# Side-chain requirements of a minibinder against ribosomal protein uS8

The starting design was a helical minibinder of 74 residues, modelled with its second and third helices lying against uS8, a protein of the small ribosomal subunit.

Target sequence: MSMQDPIADMLTRIRNGQAASKVAVSMPSSKLKVAIAKVLKEEGYITGYSVAGDVKPELEIELKYFQGKPVVELIQRVSRPGLRIYKRTTDLPKVMGGLGVAIVSTSKGVMTDRAARKASMGGEIICYVA

Starting sequence: SFLEMLARMNERQLEVLHRRKSAELNAVSRFLNQHRPGDPGYREAHARNIELVIEVMDIIRALRRVRRERAANQ

Here is the predicted structure of the unmutated complex.
């Protein structure tokens, strides 16, 4: 049962780390996790991220706080193994309502719902962040 | 509707609801993390997870609106 949903694990570590007021959280690195971290950083939800190690690289995510509160108020897995959730470009705005971002996996890479809409692309909804 | 209910709630009521819905969301997420897609109840829990995410987002939006209005009245 060890590798059912590594992305859900990543998001849970972020959520739990913020609840515990941690400076950073670490996890096994993957290309998809790094792509998600890059979007989180660009959108201002985390302070930064880094990958270290040669044999089994570790992804470290620096958590972000403002006035003692976590910047991320919601971060939740949407698409899961066995139940993938795909949306057309036009359907993306209905889900977010302008609150935060959806992180979407598209044929051109991992990006926000805004970027996917600008590129006229749909994709798999990885998670919602607000 | 849910949105109509939120529109009638004050800040304290929204905070209580936010905590309650977030706790349910965390519990559903734990269930999904501990089970396989073919296990009994997985599809229903996944659907409930999505509903709760949307509800929590709507609650956060309502809270931000109420708090912004309160700040503007000072």

On the binder's second helix, Leu25 and Ser29 met target Gln76, while Leu32 and Asn33 met target Arg80. Pro37, in the following loop, rested on target Gly82. The third helix ran from Tyr42, beside target Leu83, past a hydrophobic patch formed by target Leu74, Val95 and Met96, to Arg64, which paired with target Glu73. All structures and binding effects were computed rather than measured.

## 1. Positions 25 and 64

Our model estimated that changing leucine 25 to phenylalanine and arginine 64 to tyrosine greatly diminished binding. Leu25 had rested on target Gln76, and Arg64 had touched target Leu99 while forming a salt bridge with Glu73. The variant could not be placed reliably. Added bulk or lost charge may have been responsible, but the edits were not separated.

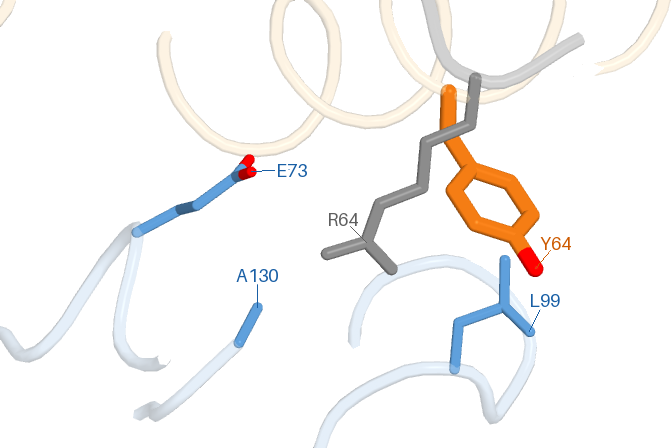
Arginine 64 to tyrosine near target Glu73, Leu99 and Ala130, with the old side chain gray, the new one orange and target residues blue. Throughout, dashed lines are the polar contacts of just the one model drawn; a bond that most other predictions lack is treated as absent in the text.

## 2. Position 29

With serine 29 changed to glutamine, the binder was predicted to fall far short of the starting design. Serine had hydrogen-bonded to target Gln76, and no dependable binding arrangement emerged for its replacement. Glutamine can also form hydrogen bonds, so its greater length was the likelier difficulty.

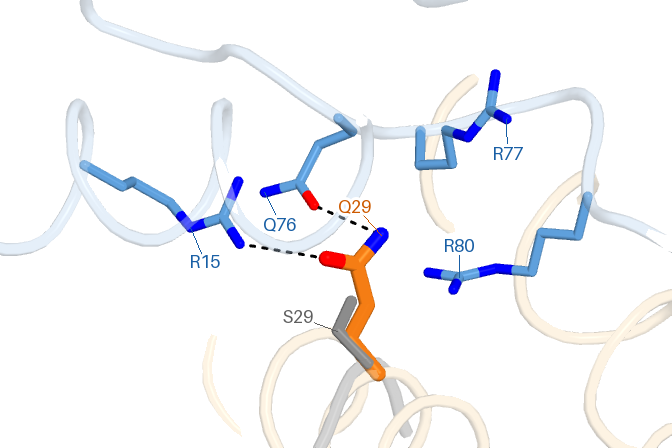
Serine 29 to glutamine, with target Arg15, Gln76, Arg77 and Arg80.

## 3. Position 50

Changing isoleucine 50 to glutamine was expected to boost affinity greatly. Isoleucine had lain against target Val78, whereas glutamine had no lasting partner. Elsewhere, binder Glu15 gained a salt bridge to target Lys69, and binder His18 settled against target Glu73 and hydrogen-bonded to its backbone. Binder Tyr42 and His46 lost contacts. The benefit may therefore have come from a shift in how the binder sat. This variant became the best design so far.

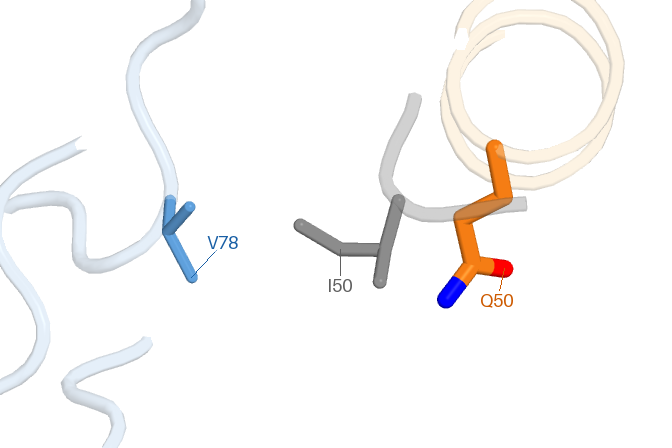
Isoleucine 50 to glutamine, with target Val78.

## 4. Positions 25 and 60

Changing leucine 25 to alanine and isoleucine 60 to leucine made for a much worse predicted binder. Ala25 scarcely reached target Gln76, while Leu60 kept the contacts with target Glu73 and Met96. Lost packing at position 25 was a plausible cause, although the altered branching at position 60 could not be excluded.

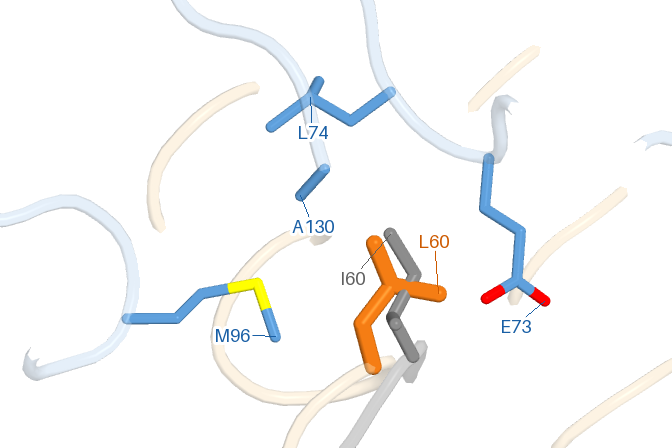
Isoleucine 60 to leucine, with target Glu73, Leu74, Met96 and Ala130.

## 5. Position 34

Introduced into the best design so far, the edit of glutamine 34 to leucine produced essentially no change in computed binding. Neither side chain engaged the target consistently, so the added hydrophobic surface presumably went unused. Glutamine was retained.

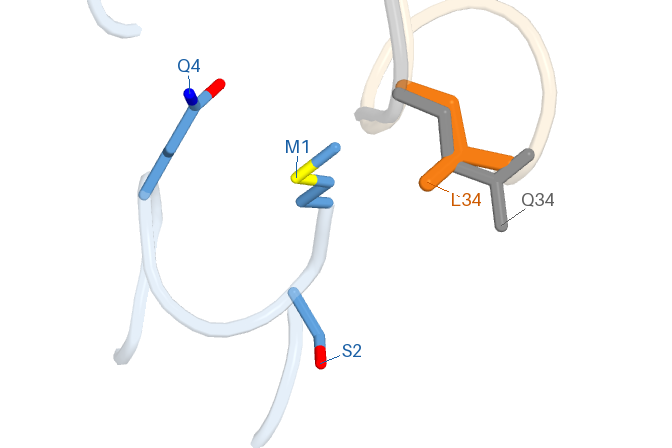
Glutamine 34 to leucine, with target Met1, Ser2 and Gln4.

## 6. Positions 29 and 61

Once serine 29 and arginine 61 were both changed to alanine, the binder's modelled hold loosened sharply. Ala29 lacked the hydroxyl that had bonded to target Gln76, and Ala61 only grazed target Met96, against which arginine had lain. Binder His18 also stopped packing against target Glu73. Either truncation could have contributed.

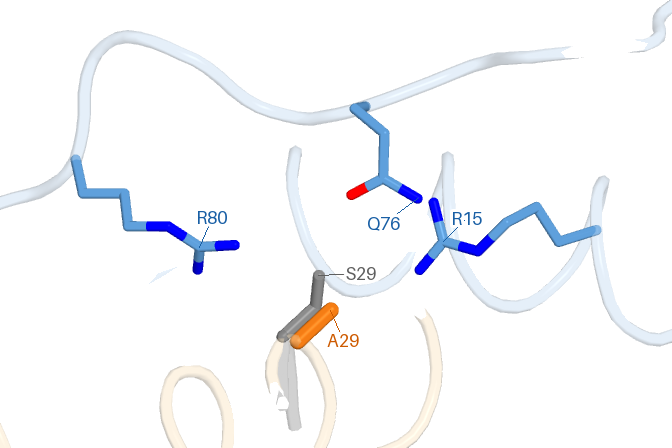
Serine 29 to alanine, with target Arg15, Gln76 and Arg80.

## 7. Positions 53 and 61

Our model estimated that changing valine 53 to phenylalanine and arginine 61 to methionine severely weakened binding. Phe53 reached beyond target Gln76 to Leu74 and Tyr128, and Met61 touched target Leu99 as well as Met96. However, binder Glu15 and His18 parted from target Lys69 and Glu73. The ring may have displaced the binder, though its effect was not isolated.

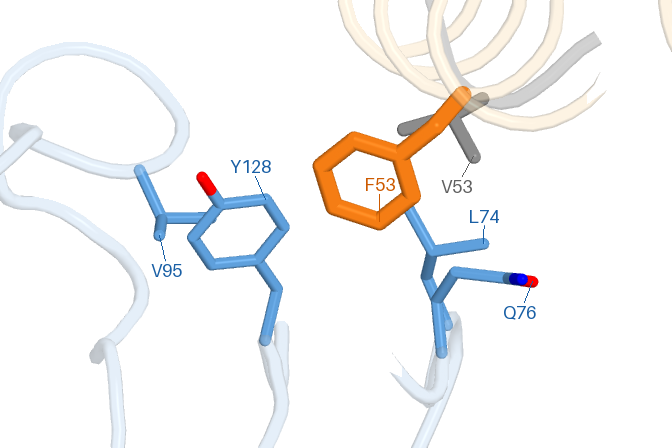
Valine 53 to phenylalanine, with target Leu74, Gln76, Val95 and Tyr128.

## 8. Position 11

With glutamate 11 changed to leucine, the binder appeared in the model to match the best design so far. Glutamate had only brushed target Lys69, and leucine made no persistent contact. The opposite charges had probably contributed little, and the edit was not kept.

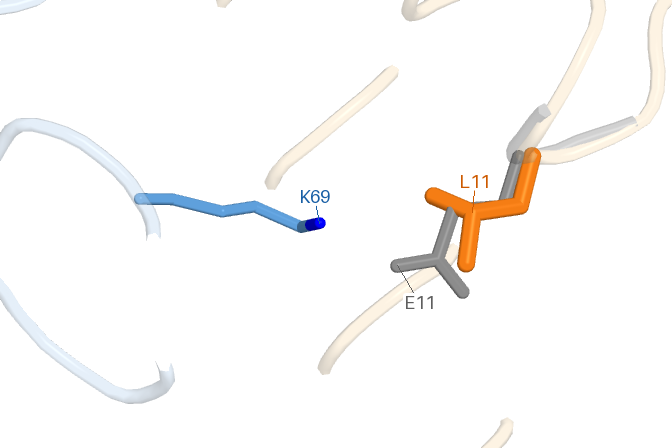
Glutamate 11 to leucine, with target Lys69.

## 9. Position 37

Changing proline 37 to alanine was predicted to raise affinity. Proline had simply rested on target Gly82, whereas alanine formed a backbone-to-backbone hydrogen bond with it and packed against target Leu83. Binder Arg36 and Tyr42 also gained contacts with this target loop. Unlike proline, alanine has an amide hydrogen and no ring restraining its backbone, either of which may have helped the loops meet. The edit was carried forward.

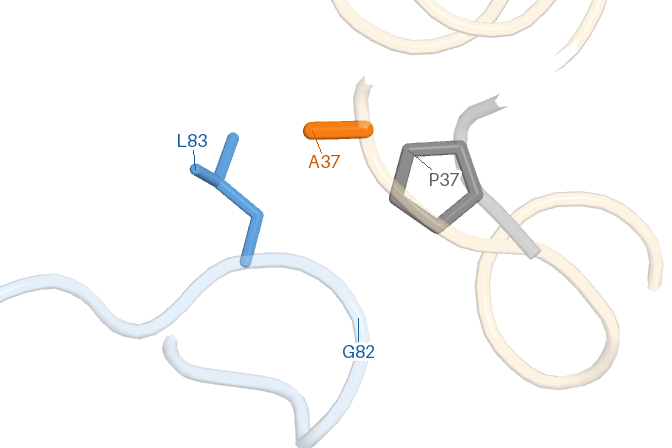
Proline 37 to alanine, with target Gly82 and Leu83.

## 10. Position 60

Against uS8, changing isoleucine 60 to methionine made for a worse binder in the model. Methionine kept the contacts with target Glu73 and Met96 and extended to Leu74 and Ala130, but binder Glu15 and His18 lost their partners. The longer side chain seemed to gain local packing at the expense of the neighbouring helix.

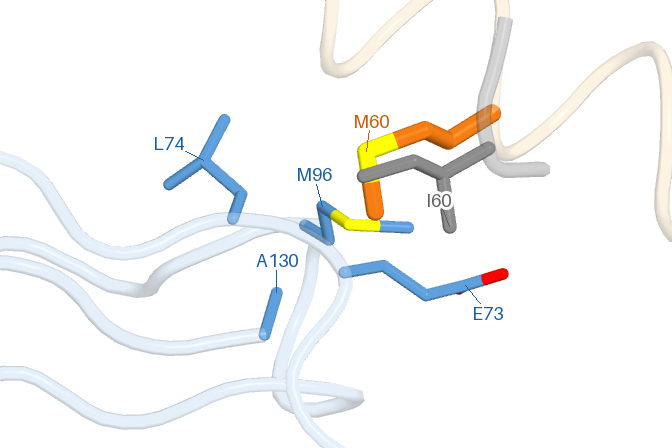
Isoleucine 60 to methionine, with target Glu73, Leu74, Met96 and Ala130.

## 11. Position 67

The edit of arginine 67 to lysine produced a large loss in predicted binding. Arginine had formed a salt bridge with target Glu73 and lain against target Lys69 despite their like charges. Lysine kept only the unfavourable proximity to Lys69, and binder Glu15 and His18 disengaged. Positive charge alone was apparently insufficient without arginine's reach and broad guanidinium group.

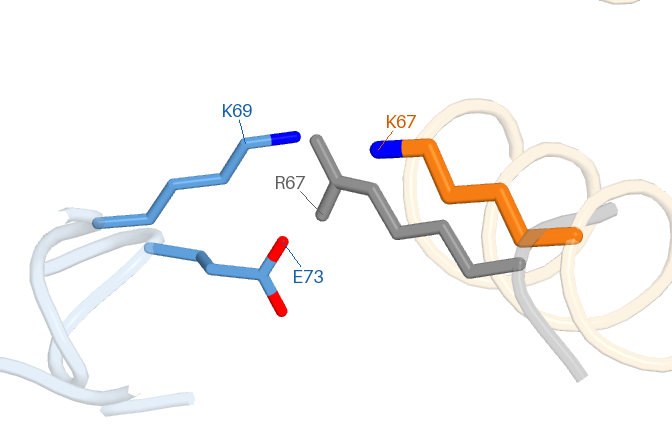
Arginine 67 to lysine, with target Lys69 and Glu73.

## 12. Positions 54 and 57

When isoleucine 54 was changed to histidine and methionine 57 to leucine, the binder's computed hold tightened. Neither residue at position 54 had a stable target contact, and Leu57 covered target Leu74, Val95 and Met96 as methionine had. Binder Asn26 lost its packing against target Arg15. The contacts did not explain the gain. Both edits passed into the best design so far.

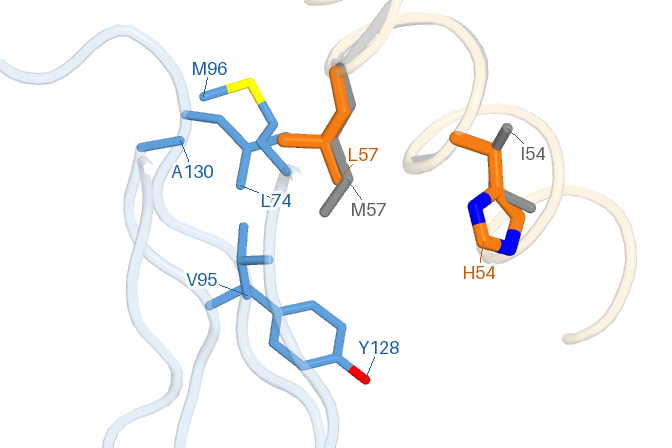
Methionine 57 to leucine and isoleucine 54 to histidine, with target Leu74, Val95, Met96, Tyr128 and Ala130.

## 13. Position 49

Our model estimated that changing asparagine 49 to valine left binding about the same. Asparagine had made glancing contact with target Gln76 and Arg80, and valine just reached Gln76. The position seemed peripheral, and asparagine stayed.

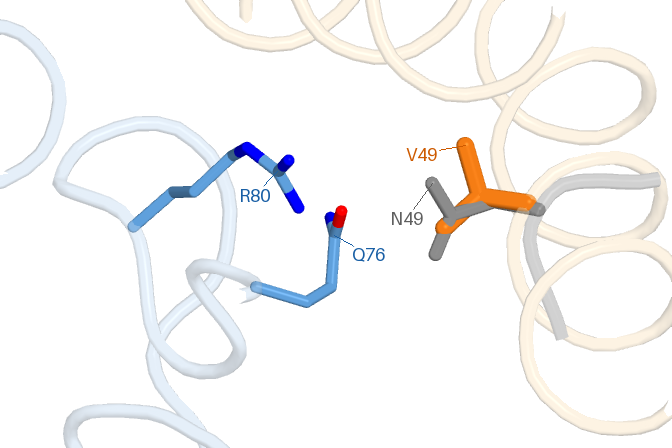
Asparagine 49 to valine, with target Gln76 and Arg80.

## 14. Position 61

With arginine 61 changed to lysine, the binder was predicted to roughly equal the best design so far. Both residues leaned on target Met96, probably through their aliphatic stems, which would make the guanidinium dispensable here, unlike at position 67. The edit was not adopted.

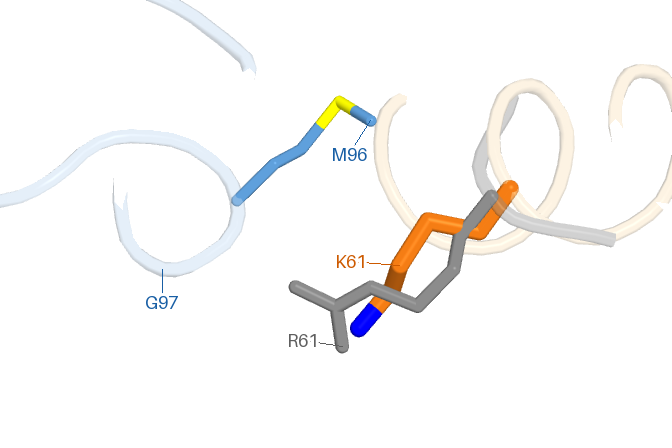
Arginine 61 to lysine, with target Met96 and Gly97.

## 15. Position 57

Returning leucine 57 to methionine was not expected to alter affinity appreciably. Both flexible hydrophobic side chains covered target Leu74, Val95 and Met96, with methionine also reaching Tyr128. Because binder His54 remained, the result suggested that it accounted for most of the gain in variant 12, by some indirect route. Leucine was retained.

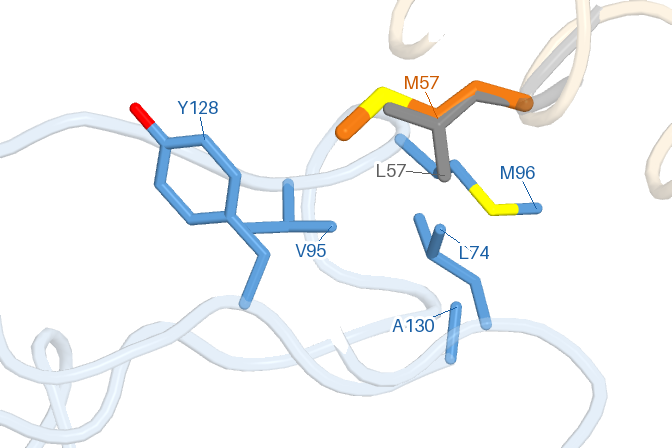
Leucine 57 to methionine, with target Leu74, Val95, Met96, Tyr128 and Ala130.

## 16. Position 25

Changing leucine 25 to glutamate made for a far poorer predicted binder. Glutamate still lay against target Gln76, but binder Arg36 and Ala37 lost their contacts with the target loop at Gly82 and Leu83. Partly burying a carboxylate is costly and may have unsettled the binder's placement. A preference for leucine was also consistent with variants 1 and 4.

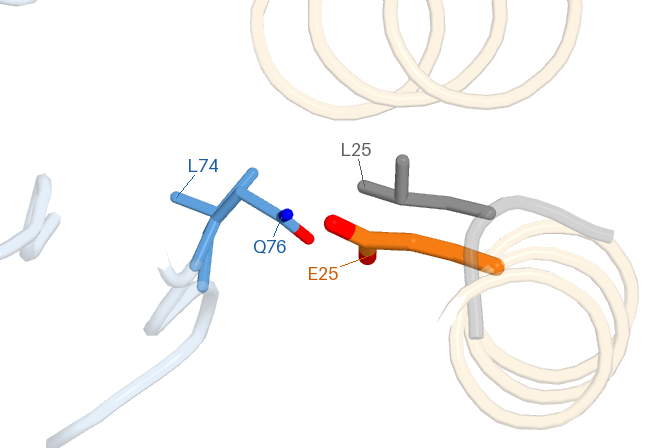
Leucine 25 to glutamate, with target Leu74 and Gln76.

## 17. Position 33

Introduced into the best design so far, the edit of asparagine 33 to leucine produced a loss in modelled binding. A hydrogen bond to target Arg80 gave way to packing against target Asp5 and Ala8. Nonpolar contact in these charged surroundings was probably a poor substitute.

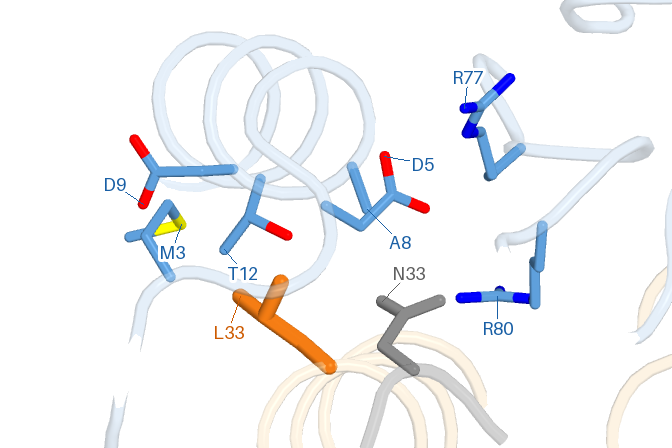
Asparagine 33 to leucine, with target residues including Asp5, Ala8 and Arg80.

## The best design and the preferences of uS8

Variant 12 was the best overall: SFLEMLARMNERQLEVLHRRKSAELNAVSRFLNQHRAGDPGYREAHARNQELVHEVLDIIRALRRVRRERAANQ

It combined the edits of proline 37 to alanine, isoleucine 50 to glutamine, isoleucine 54 to histidine and methionine 57 to leucine. Its interface was modelled with confidence, and its predicted binding far exceeded that of the starting design.

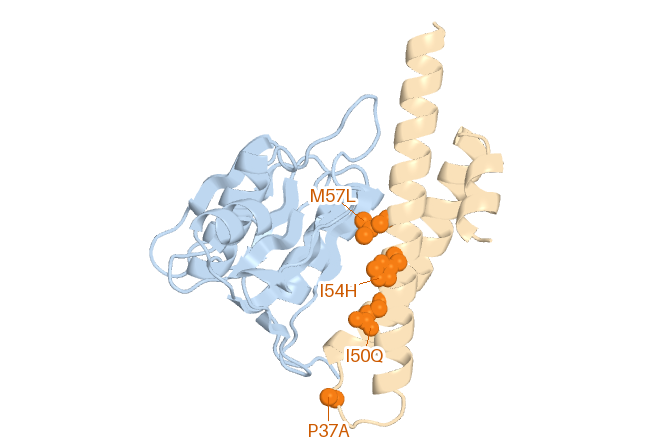
The final complex, with the target pale blue, the binder pale orange and side chains that differ from the start as orange spheres.

Along the binder's second helix, the predictions favoured leucine at 25 and a small hydrogen-bonding serine at 29, both facing target Gln76, with a polar amide at 33 for target Arg80. In the loop, they favoured alanine at 37, whose backbone could bond to target Gly82. On the third helix, leucine or methionine at 57 suited the hydrophobic patch, arginine or lysine served at 61, and arginines at 64 and 67 paired with target Glu73. Polar residues were preferred to isoleucine at 50 and probably 54, although neither held a target contact.

The predictions disfavoured negative charge at 25, glutamine at 29, leucine at 33, methionine at 60, lysine at 67 and, less certainly, an aromatic ring in place of valine at 53. Extra local packing did not improve predicted binding when binder Glu15 and His18 lost their hold on target Lys69 and Glu73.